Engineer: The target is a DUF503 domain-containing protein from Synergistales.

Target sequence: MTLSMHDVFWGIMLVHLRIHGASSLKDRRQVVRSLVERLRKRWNVTVADLGPDASWTDVRLALGTLGSSYDSVFSRLEEAESFLRRREEESDFFIVSVQREVDRYDTFPD

Starting minibinder: MSDEFDEKVKKEADKLAKQVEEKLKEKDNPLAKKIYDTLVEEQKNPQQVLAALIIVYKLMEKSS

Analyst: All structures and outcomes here are predictions, with no experiment behind them.

Engineer: How does the binder fare with K8L+V9F+L59A?

Analyst: It underperforms the starting design in silico by a wide margin. Originally, K8 and V9 in the first helix lie against target M5, K8 hydrogen-bonds to the target's L3 backbone, and L59 meets target L50. The candidate has no reliably predicted placement, so the contacts cannot single out a cause.

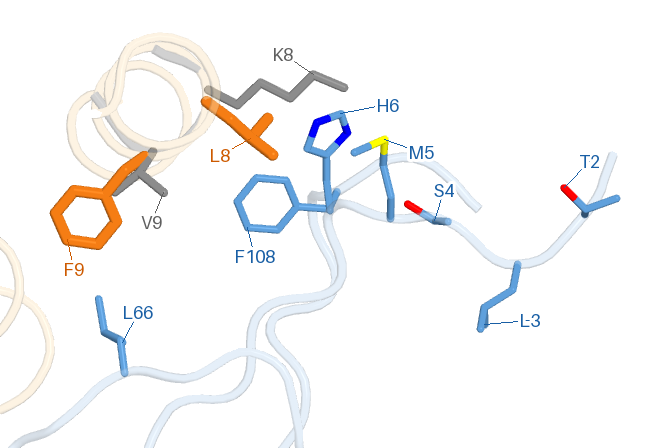
K8L+V9F near target L3 and M5, with old side chains gray, new ones orange and target residues blue. Throughout, dashed lines are the polar contacts of just the one model drawn; the description keeps to bonds found in a majority of the models.

Engineer: What about L39I+A51S+K58L?

Analyst: This candidate falls far below the start in silico. Position 39 loses target T46 and A48, while S51 keeps target G64 but not T65. L58 still touches target W10 and reaches I12, but without a charge it cannot keep the salt bridge to E101. Any of these losses could matter.

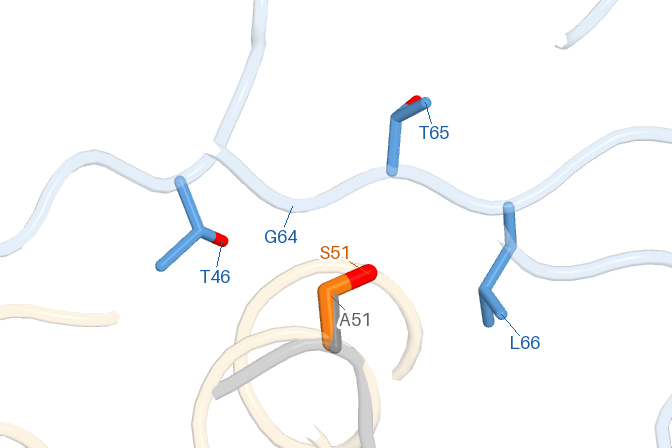
A51S with target G64 and T65.

Engineer: And M1S+K34R?

Analyst: It outperforms the start in silico and becomes the current lead. Neither old residue has a persistent target contact. S1 only grazes target M1, but R34, in the second helix, hydrogen-bonds to the backbone of target D49 and L50. Arginine offers several hydrogen-bond donors, a plausible source of the gain, though the swaps are not separated.

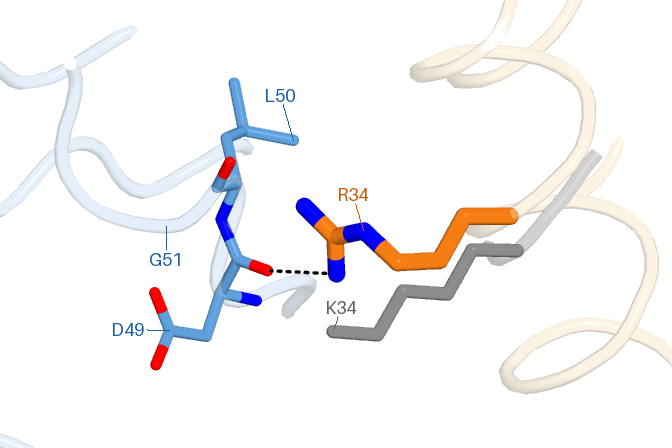
K34R with target D49 and L50.

Engineer: What does L39A+Q47E do?

Analyst: It underperforms the current lead badly in silico. Alanine at 39 no longer reaches target T46 and A48. Q47, in the third helix, rests against target L66, whereas E47 only skims it and N44. Shortening a hydrophobic side chain and placing a charge beside leucine could both be costly.

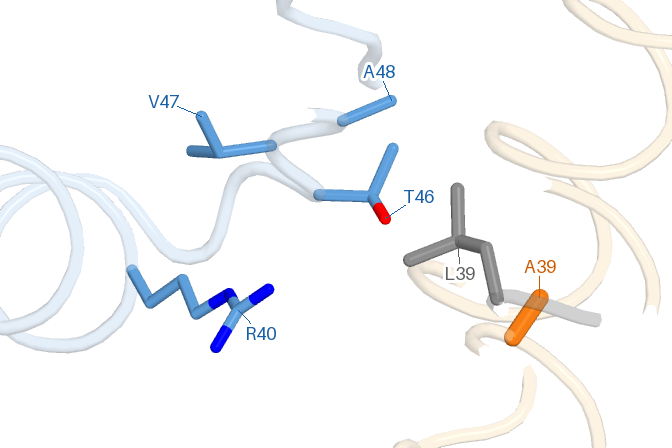
L39A with target T46 and A48.

Engineer: How does N29T+Q48H+V56I compare?

Analyst: It underperforms in silico. Positions 29 and 56 stay clear of the target before and after. Q48 hydrogen-bonds to target N44 and T46; H48 bonds to N44's side chain and backbone and lies along N44, V45 and T46. Binder I55 loses target T46 and binder K62 loses target L14, so the local gain may come at a price elsewhere.

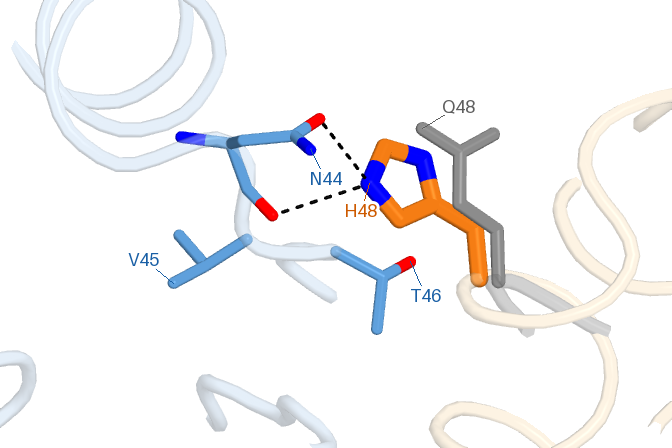
Q48H with target N44, V45 and T46.

Engineer: What happens with K8I+L50Y?

Analyst: In silico, it underperforms heavily. I8 touches target M5 as lysine does, and Y50 keeps leucine's partners, target L66 and Y105. However, binder I54 loses target Y105 and binder I55 loses target I12. The bulkier tyrosine may be unsettling its neighbours on the third helix.

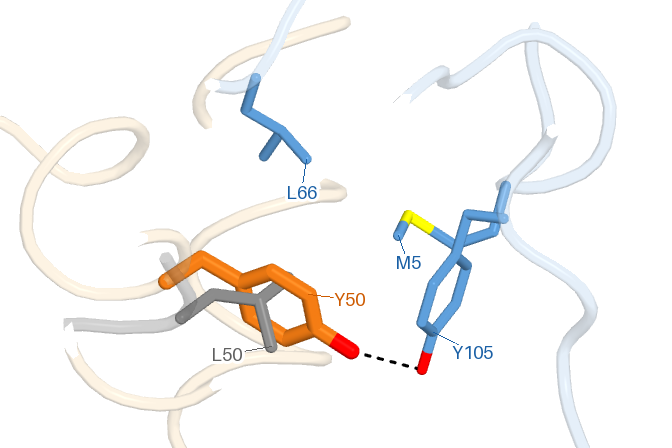
L50Y with target L66 and Y105.

Engineer: And E12Q+L59R?

Analyst: The candidate underperforms sharply in silico. Q12 preserves glutamate's contacts with target M5 and Y105, hydrogen bond included. R59 hardly reaches target L50, which leucine sits against, and binder R34 loses its backbone bonds nearby. A charge probably suits this hydrophobic spot poorly.

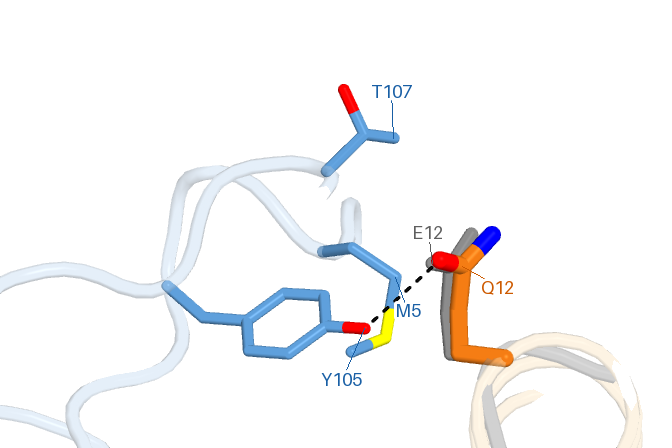
E12Q with target M5 and Y105.

Engineer: Where does Q43K+A51D land?

Analyst: It underperforms the current lead in silico. Loop residue 43 loses its faint contact with target T46. D51 retains alanine's partners, target G64 and T65, and adds hydrogen bonds to T46 and the T65 backbone, while binder I55 loses T46. Burying a carboxylate against these strands may cost more than the bonds repay.

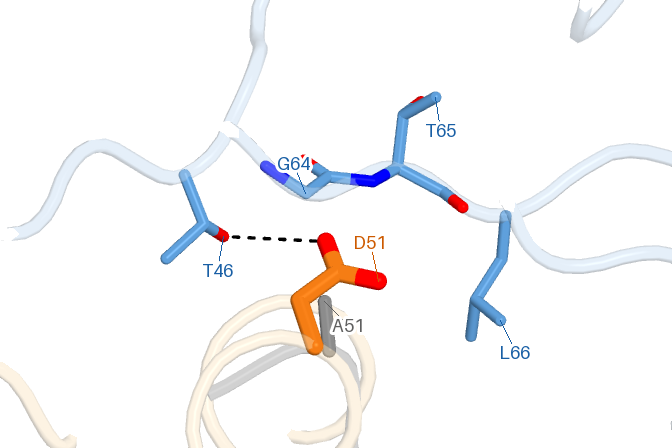
A51D with target T46, G64 and T65.

Engineer: What comes of S1Y+E12I?

Analyst: It outperforms in silico, so both swaps carry forward. Y1 brushes target S68 instead of M1. Position 12 gives up target M5 and the hydrogen bond to Y105, and isoleucine nestles against V8 and Y105. Binder F5 moves from target L3 to G67 and S68, and binder K8 bonds to the target's H6 backbone. A hydrophobic residue at 12 may seat the first helix better.

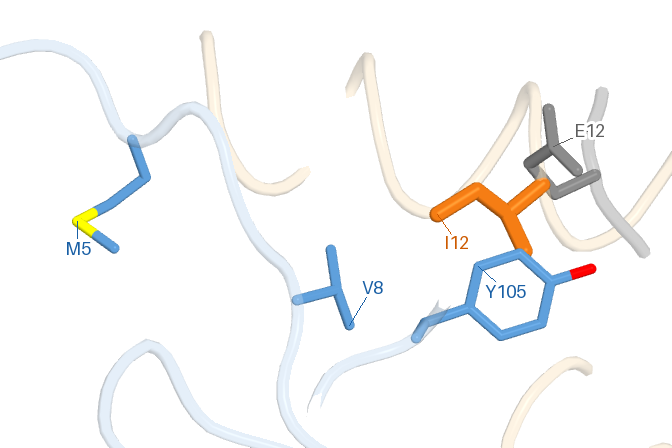
E12I with target M5, V8 and Y105.

Engineer: How about Y1F+L50Y?

Analyst: It underperforms the current lead by a long way in silico. F1 loses the light touch on target S68. Y50 keeps target L66 and adds V8, but binder I54 loses target I12 and binder Q19 loses its bond to the F108 backbone. Both candidates with Y50 disturb nearby packing, which suggests the ring is too large, though each carries another swap.

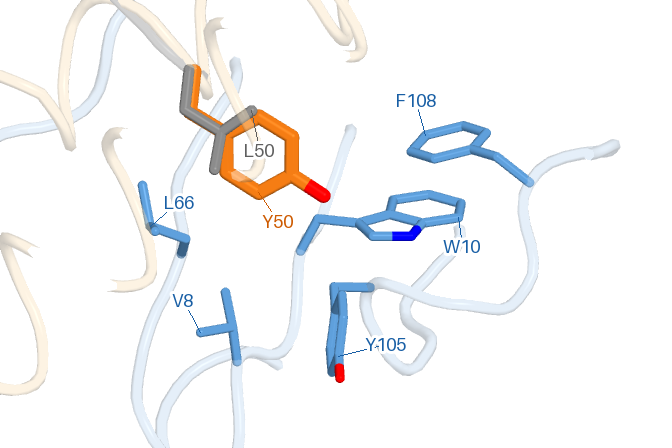
L50Y with target V8 and L66.

Engineer: What about Y1N+Q47M+V56I?

Analyst: This one outperforms in silico and takes over as the current lead. Position 1 trades its glancing contact with target S68 for a backbone hydrogen bond to H6. M47 lies against target L66 as glutamine does, and its nonpolar chain may suit that partner better. I56 remains off the interface. Binder I35 loses target L50, and binder L39 and I55 lose target T46, so the gain has no single clear source.

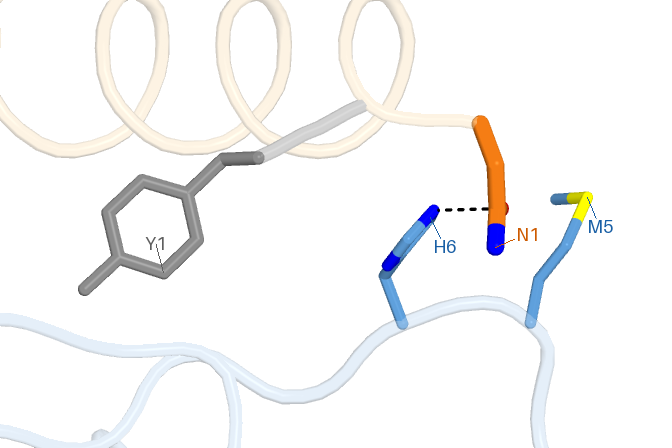
Y1N with target M5 and H6, the old binder laid onto the new pose.

Engineer: How does I12E+Q48H+L59I do?

Analyst: It underperforms severely in silico. E12 regains target M5 and the Y105 hydrogen bond but leaves target V8, as do binder K8 and V9. H48 adds bonds to target N44 where glutamine bonds only to T46, and I59 keeps only a weak contact with target L50. The added polar contacts apparently do not make up for lost hydrophobic packing.

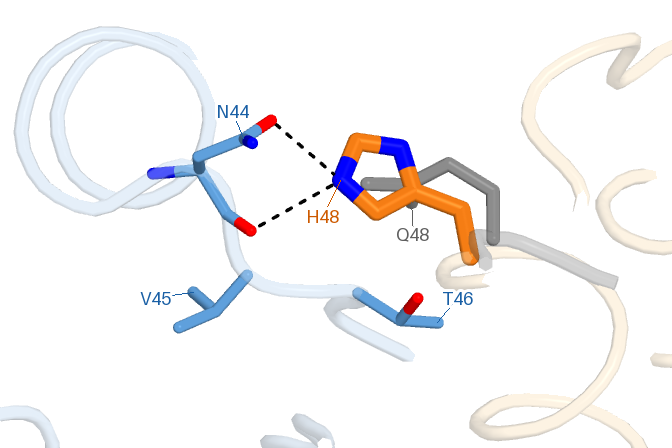
Q48H with target N44 and T46.

Engineer: And I12E+Q19K?

Analyst: In silico it underperforms, again by a large margin. E12 exchanges target V8 for M5, and binder F5 slips from target G67 and S68 back to L3. Q19 hydrogen-bonds to target D110 and the F108 backbone; K19 instead touches P109 and bonds to its backbone. Lysine forms no salt bridge with D110, despite the opposite charges.

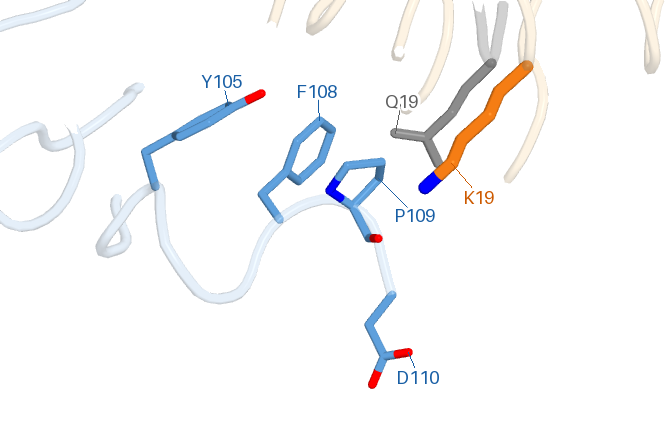
Q19K with target F108, P109 and D110.

Engineer: What does I12E+E61K give?

Analyst: Another candidate that greatly underperforms in silico. E61 has no lasting target contact, while K61 bonds to the target's D110 backbone. E12 again leaves target V8 for M5, with the same shift of binder F5. I12E is never tested alone, but it is common to these last three drops, which points to isoleucine being the better fit.

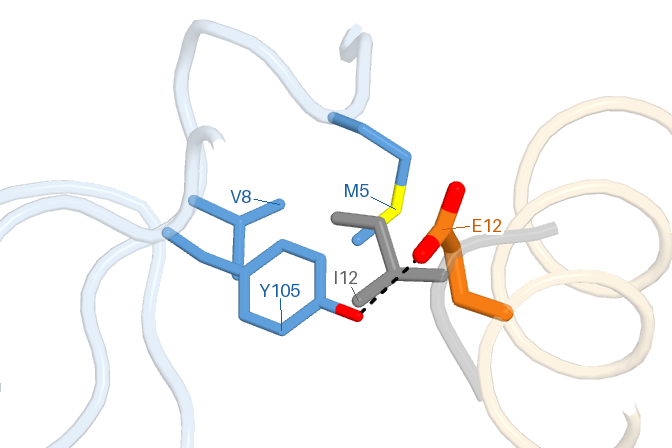
I12E with target M5, V8 and Y105.

Engineer: What is the result for L16F+I35V?

Analyst: It underperforms the current lead steeply in silico. F16 still meets target F108 and V35 still meets target A48, while binder Q19 loses its bond to the F108 backbone. One side chain grows and the other shrinks, so fit may suffer, but the contacts do not explain so large a drop.

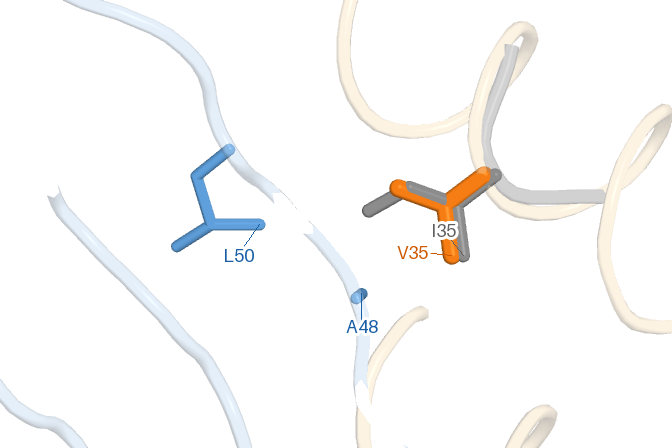
I35V with target A48 and L50.

Engineer: And I35N+K58R?

Analyst: This pair underperforms drastically in silico. Isoleucine sits against target A48, whereas polar N35 only skims A48, D49 and L50. R58 keeps the salt bridge to target E101 but moves from W10 to I12. Preserving that charge pair is not enough here, perhaps because packing suffers at both sites.

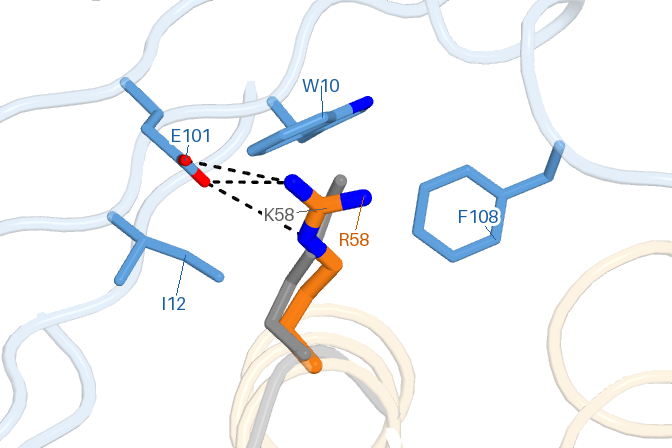
K58R with target W10, I12 and E101.

Engineer: How does E4L+I55L fare?

Analyst: It underperforms in silico. L4 settles against target H6, which glutamate only grazes. L55 keeps target I12, A62 and L63 but loses G64; binder I54 also loses target I12, and binder V9 loses target V8. Isoleucine's branching may fit this strand surface better than leucine's.

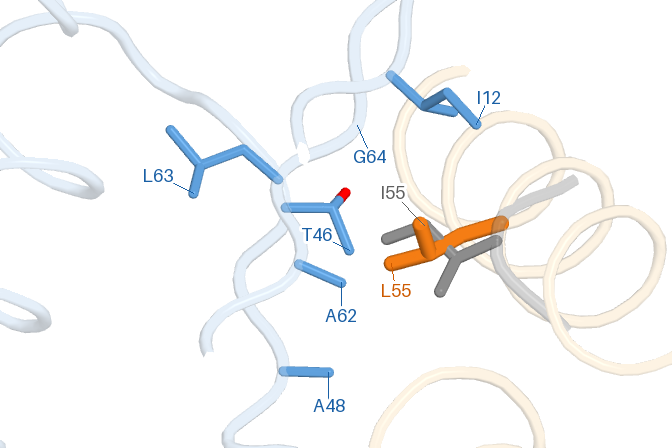
I55L with target I12, A62, L63 and G64.

Engineer: Which design is best overall?

Analyst: The current lead, which carries M1N+E12I+K34R+Q47M+V56I relative to the start. It far outperforms the start in silico, and its interface is predicted with confidence.

Final sequence: NSDEFDEKVKKIADKLAKQVEEKLKEKDNPLAKRIYDTLVEEQKNPMQVLAALIIIYKLMEKSS

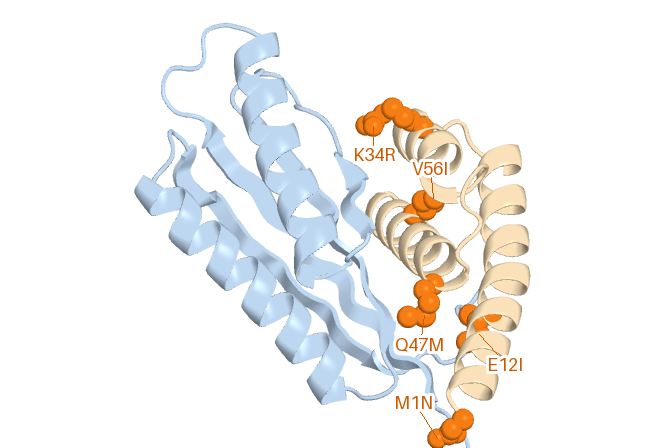
The final complex, with the target pale blue, the binder pale orange and side chains that differ from the start as orange spheres.

Engineer: What does this target want from a binder?

Analyst: The predictions favor closely fitting hydrophobic side chains across its strands, though grouped swaps make each preference an inference. On the binder's third helix, that means M47 and L50 against target L66, a small A51 over G64, I54 and I55 around target W10, I12 and A62 to G64, and L59 against target L50. On the first helix, F5, V9 and I12 gather around target V8, and L16 meets F108. On the second, I35 and L39 cover target A48.

The favored polar contacts pair binder Q19 with target F108 and D110, R34 with the D49 backbone, Q48 with T46, and K58 with E101.

They disfavor glutamate in place of isoleucine at binder position 12, tyrosine at 50, polar residues at 35 and 51, and charges at 47 and 59. Even conservative swaps at 35, 39, 55, 58 and 59 appear only in underperforming candidates. Avoid trading snug packing for extra hydrogen bonds, as the candidates with H48 and D51 appear to do.